# Tuning a minibinder against a Neisseriales cytoskeletal protein

The target is a polymer-forming cytoskeletal protein from Neisseriales.

Target sequence: MKIKHYLIMIMGLSSLVACGTISGSGDDNNQSANNNKSLWYVAPATISSGDQTLQNGKYSALTVGGDLTATQITVINDLQIESDASLTQVTVRDDSNVKGNLNATKCTFKDSTTIGGNISSIDTYFGNGIVFSGGSLMLSSRSKVIGNIVSKSTKPATIIIDKSTVKGNIQFTVAGGKVILQNKGKLIGQVTNGQIINQ

Starting binder: DEQDYKVKFEFEDELDKLMNKHKDGKNFEKFLKEFVELVEKKKKRMTEEFYETKFLEELQQQIQFIKLSRLKFLKNQ

Nothing here is measured: every structure and outcome comes from a computer prediction.

## Trial 1

What happens on swapping the binder's glutamate 12 to tyrosine, phenylalanine 31 to methionine, tyrosine 51 to phenylalanine and phenylalanine 65 to glutamine?

Prediction: Binding is expected to be far weaker, and the model cannot place the binder reliably. In the parent sequence, Phe31 and Phe65 both rest against target Trp40, with Phe65 also meeting target Tyr41 and Lys58. The other two positions only graze the target. Removing two rings from around Trp40 is a plausible cause, though no swap is isolated.

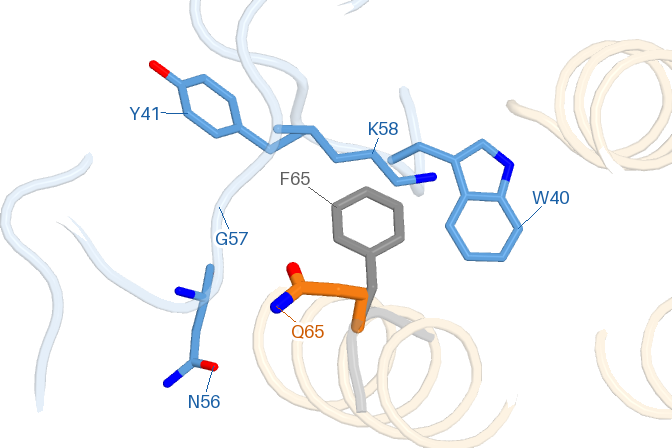
Phenylalanine 65 to glutamine, with the old side chain gray, the new one orange, and target residues including Trp40, Tyr41 and Lys58 blue. In every panel, a dashed line is a polar contact in that particular model; some don't hold up in repeat predictions, and the text doesn't count them.

## Trial 2

What about glutamate 12 to methionine alone, in helix 1?

Prediction: This design is predicted to bind more tightly and becomes the parent sequence. Binder Glu12 only brushes target Thr91 and Arg93, whereas Met12 packs against both, probably because its flexible, nonpolar chain suits their carbon-rich parts. Nearby, binder Lys8 gains a hydrogen bond to target Thr108, and binder Asp13 a salt bridge to target Arg93.

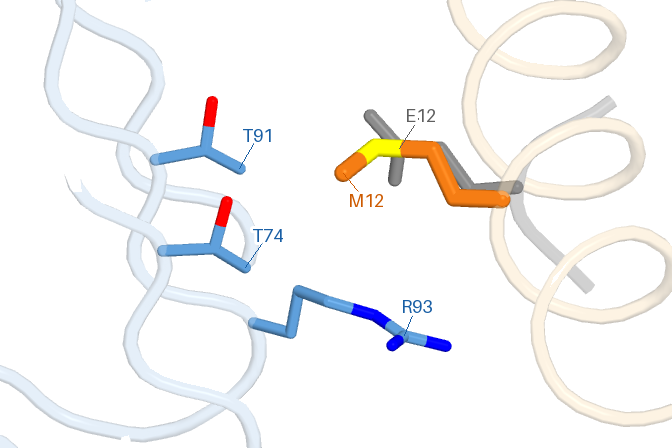
Glutamate 12 to methionine, beside target Thr74, Thr91 and Arg93.

## Trial 3

How does lysine 8 to leucine fare in the same helix?

Prediction: The swap is predicted to be tolerated, without gain, so the parent sequence stays. The hydrogen bond to target Thr108 disappears, as do links from binder Asp1 to target Lys144 and binder Gln61 to target Thr74. These polar contacts appear dispensable, perhaps because water can replace them.

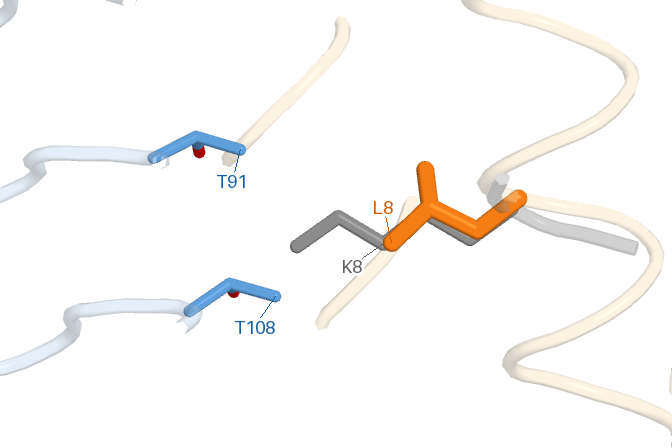
Lysine 8 to leucine, near target Thr91 and Thr108.

## Trial 4

What follows from phenylalanine 31 to tryptophan, glutamate 48 to arginine, tyrosine 51 to serine and asparagine 76 to serine?

Prediction: The variant is predicted to bind far worse, with no dependable arrangement of the complex. Of these binder positions, only Phe31 in helix 2 has a firm contact in the parent sequence, against target Trp40. A larger ring may not fit there, although losing Tyr51 could also unsettle the binder's fold.

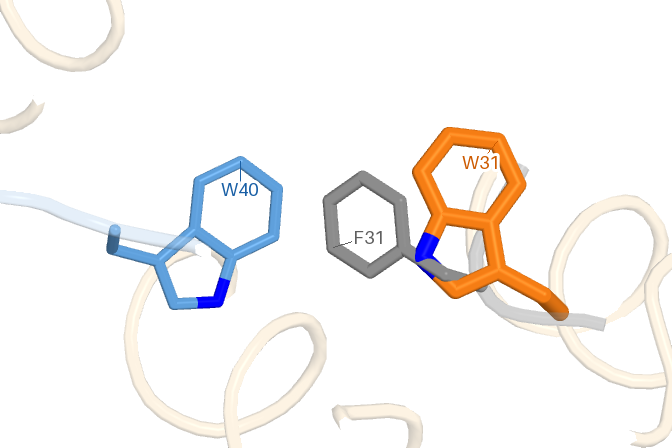
Phenylalanine 31 to tryptophan, beside target Trp40.

## Trial 5

How does the binder respond to lysine 8 to leucine, leucine 68 to valine, serine 69 to asparagine and arginine 70 to tyrosine?

Prediction: The set is predicted to be advantageous, and all four swaps enter the parent sequence. In helix 3, Asn69 keeps serine's contact with target Trp40, and its longer amide adds a hydrogen bond to the backbone of target Tyr41. Binder Tyr70 lies against target Leu39, giving up arginine's contact with target Leu16.

Binder positions 8 and 68 release target Thr108 and Asn56, respectively, and binder Lys54 loses its salt bridge to target Asp123. The new backbone bond may outweigh these losses, but it is not tested separately.

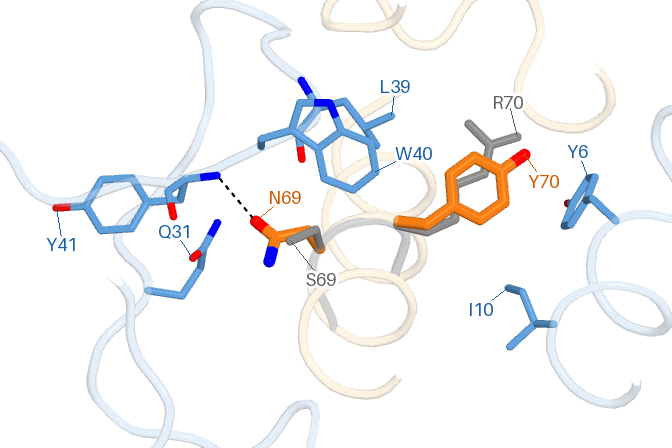
Arginine 70 to tyrosine and serine 69 to asparagine, with target Leu39, Trp40 and Tyr41.

## Trial 6

What does glutamine 3 to aspartate do?

Prediction: Modelled binding is essentially unchanged, and the swap is not kept. Neither side chain, near the start of helix 1, holds a contact with the target, so the added charge has no evident partner there.

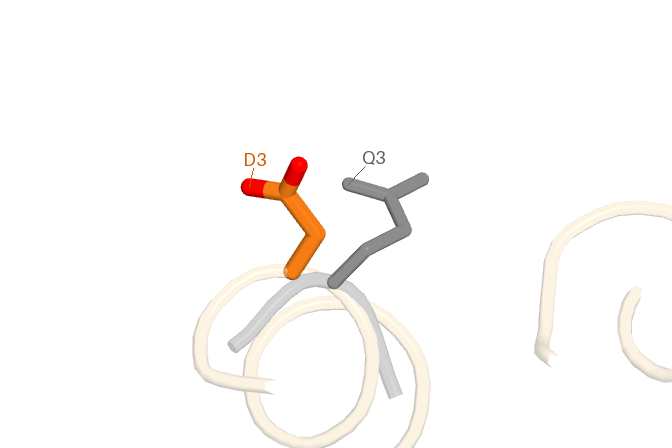
Glutamine 3 to aspartate, with no target residue close enough to draw.

## Trial 7

And lysine 33 to glutamate, in helix 2?

Prediction: This charge reversal is predicted to be tolerated, leaving the parent sequence in place. Neither residue engages the target steadily, which probably explains the indifference to charge.

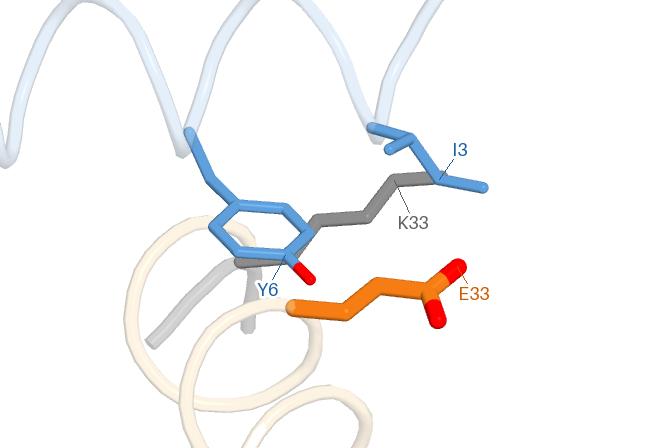
Lysine 33 to glutamate, with target Ile3 and Tyr6.

## Trial 8

What comes of methionine 12 to leucine, leucine 56 to valine, valine 68 to glutamate and tyrosine 70 to arginine?

Prediction: The design is predicted to bind about as well as the parent sequence, which stays. Binder Leu12 keeps target Arg93 but loses Thr91. Binder Arg70 still meets target Leu39 and adds packing and a backbone hydrogen bond with target Leu16. Binder Glu68 only skims target Asn56, and position 56 makes no lasting contact. Gains, including binder Leu74 against target Leu16, may offset losses, or each may be small.

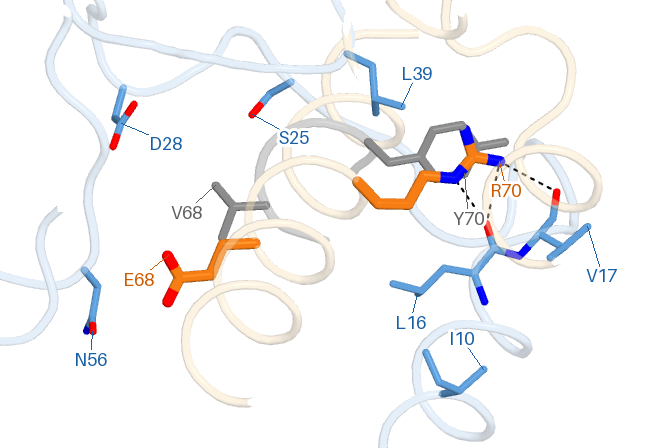
Tyrosine 70 to arginine and valine 68 to glutamate, with target Leu16, Leu39 and Asn56.

## Trial 9

What is the effect of aspartate 1 to serine, glutamine 61 to asparagine, glutamine 62 to aspartate and tyrosine 70 to leucine?

Prediction: Far weaker binding is computed, and no convincing complex emerges. In the parent sequence, Gln61 lies against target Gln72, Gln62 hydrogen-bonds to target Lys58, Tyr70 meets target Leu39, and Asp1 grazes target Lys144. Shortening both glutamines could put their partners out of reach, and asparagine and aspartate also favor helices less. The responsible swap remains uncertain.

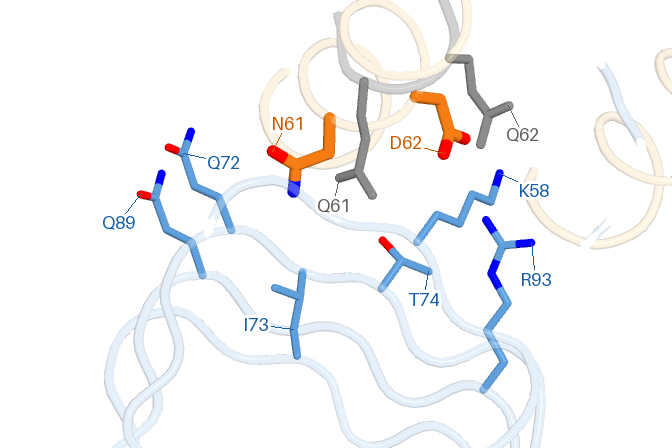
Glutamine 61 to asparagine and glutamine 62 to aspartate, with target Lys58, Gln72 and Thr74.

## Trial 10

How does helix 3 take leucine 56 to proline, glutamine 64 to methionine, tyrosine 70 to valine and leucine 71 to valine?

Prediction: Together they are predicted to be severely damaging, leaving the binder's placement unresolved. Among the original residues, only Tyr70 has a firm contact, with target Leu39. The trouble may lie in the helix itself: proline interrupts backbone hydrogen bonding, and valine's branched side chain fits helices poorly.

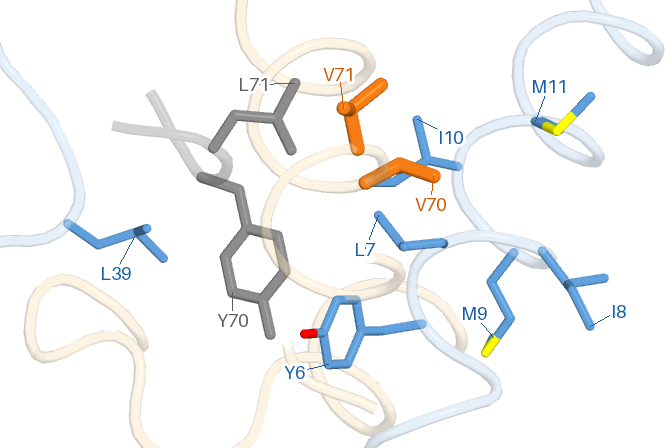
Tyrosine 70 to valine and leucine 71 to valine, with target Tyr6, Ile10 and Leu39.

## Trial 11

What about methionine 19 to leucine, in helix 1?

Prediction: The variant is predicted to bind more weakly and is set aside. Both residues pack against target Trp40 and make a backbone hydrogen bond to it, and binder Lys54 even regains its salt bridge to target Asp123. The contacts do not explain the loss; unbranched methionine may simply follow the ring's surface better.

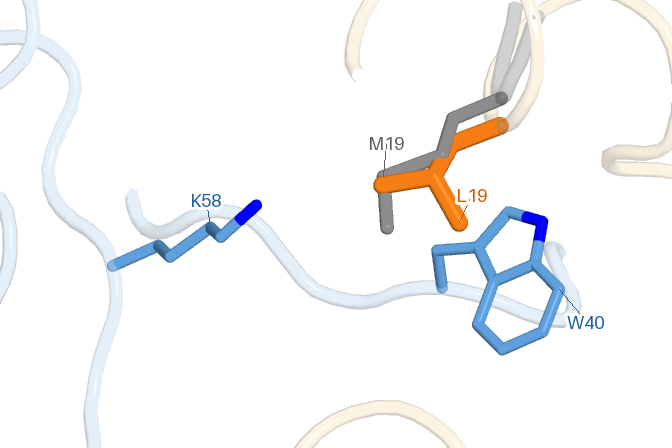
Methionine 19 to leucine, beside target Trp40 and Lys58.

## Trial 12

Where do glutamate 2 to isoleucine, tyrosine 5 to histidine, glutamine 61 to alanine and isoleucine 63 to valine lead?

Prediction: This combination is predicted to bind far worse. Binder Ile2 trades a salt bridge with target Lys167 for packing against that lysine and target Ile146. Binder His5 offers target Tyr125 a smaller ring, and binder Ala61 no longer reaches target Gln72. Binder Val63 gains packing with target Met9 and Leu13, but the added nonpolar contacts apparently cannot compensate.

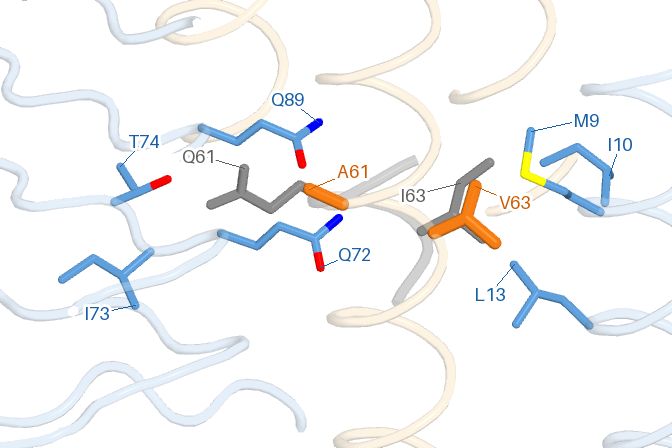
Isoleucine 63 to valine and glutamine 61 to alanine, with target Met9, Leu13 and Gln72.

## Trial 13

What results from methionine 19 to leucine, asparagine 20 to aspartate, lysine 23 to methionine and phenylalanine 65 to valine?

Prediction: Expected binding is much weaker. Binder Val65 loses phenylalanine's contacts with target Trp40, Tyr41 and Lys58, and the hydrogen bonds from binder Gln62 and Asn69 vanish. Binder Met23 preserves the loop's backbone bond to target Leu39 and adds contact with target Ser38, while position 20 loses a faint touch on target Trp40. Leu19 is already unfavorable alone, and the missing ring probably deepens the loss.

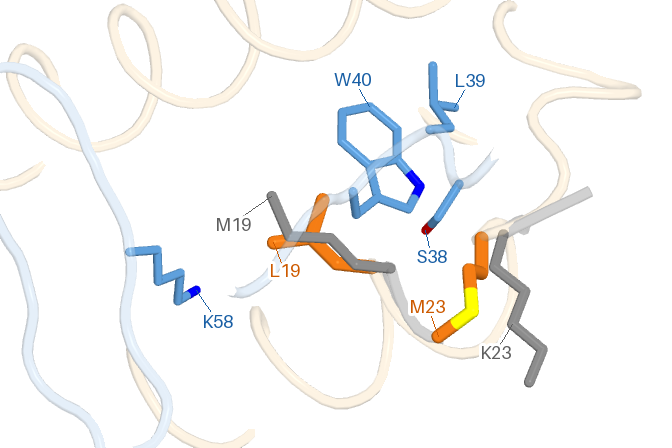
Lysine 23 to methionine and methionine 19 to leucine, with target Ser38, Leu39 and Trp40.

## Trial 14

How does leucine 59 to isoleucine fare in helix 3?

Prediction: It is predicted to be neutral and is not carried forward. Unlike leucine, Ile59 settles against target Tyr6, while binder Gln60 picks up target His5. Extra contact with this end of the target seems to add little.

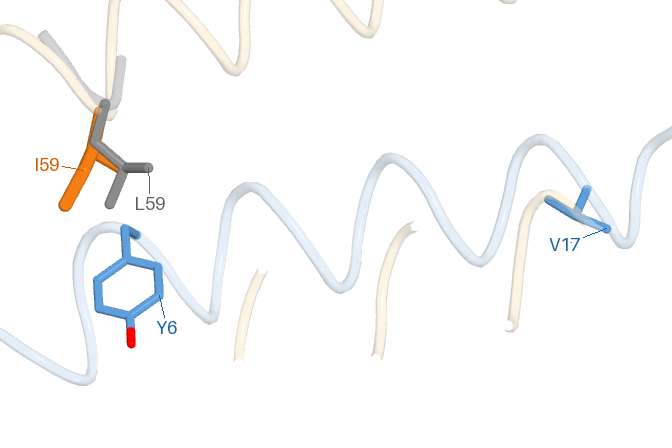
Leucine 59 to isoleucine, with target Tyr6 and Val17.

## Trial 15

What happens with aspartate 1 to glutamate, methionine 12 to glutamate, lysine 67 to tyrosine and phenylalanine 73 to leucine?

Prediction: The design is predicted to bind worse, and it shifts on the target. Binder Glu1 forms a salt bridge with target Lys144, binder Tyr67 reaches target Ile22, and binder Leu73 retains target Leu39. However, binder Glu12 only brushes target Thr91 and Arg93, binder Asp13 loses its salt bridge, and binder Leu32 leaves target Leu13. Undoing trial 2 is a likely contributor.

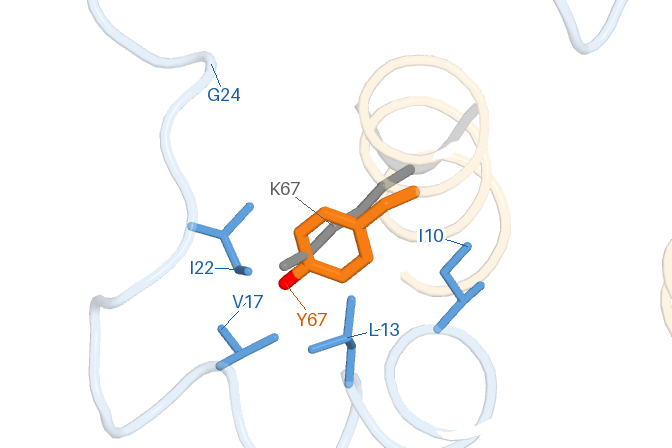
Lysine 67 to tyrosine, with target Leu13, Val17 and Ile22.

## What the target wants

The best design comes from trial 5 and is predicted to bind far better than the start. It carries Leu8, Met12, Val68, Asn69 and Tyr70.

Final binder: DEQDYKVLFEFMDELDKLMNKHKDGKNFEKFLKEFVELVEKKKKRMTEEFYETKFLEELQQQIQFIKVNYLKFLKNQ

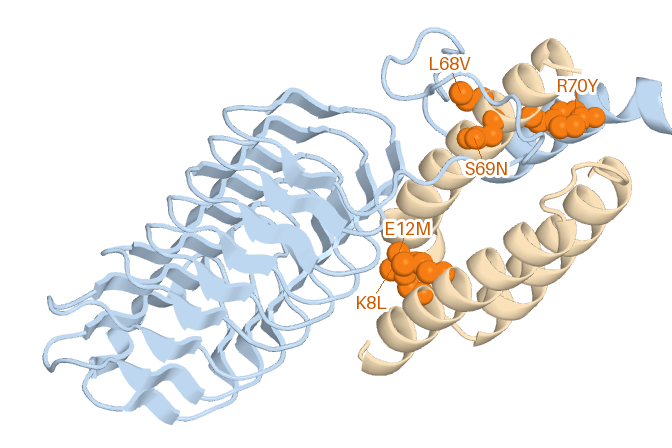
The final complex, with the target pale blue, the binder pale orange and side chains that differ from the start as orange spheres.

The predictions favor a nonpolar cradle around target Leu39 and Trp40. Binder Met19, Phe31, Phe65 and Ile66 surround the tryptophan, while Phe28, Tyr70 and Phe73 meet the leucine. Methionine is preferred to leucine at 19, and every set replacing Phe31 or Phe65 fares far worse. The backbone of binder Lys23 and the amide of Asn69 add hydrogen bonds to the target's backbone.

By target Thr91 and Arg93, the model favors a nonpolar residue such as methionine at binder position 12, with acidic Asp13 and Asp16 pairing with the arginine. Binder Tyr5 and Phe9 supply rings for target Tyr125. Combined swaps suggest, less directly, keeping the charge of binder Glu2 and the long amides of Gln61 and Gln62.

Binder positions 3, 8, 33 and 59 tolerate the swaps tried. The predictions argue against resizing the rings around target Trp40, putting proline in helix 3, or assuming that an extra peripheral contact means tighter binding.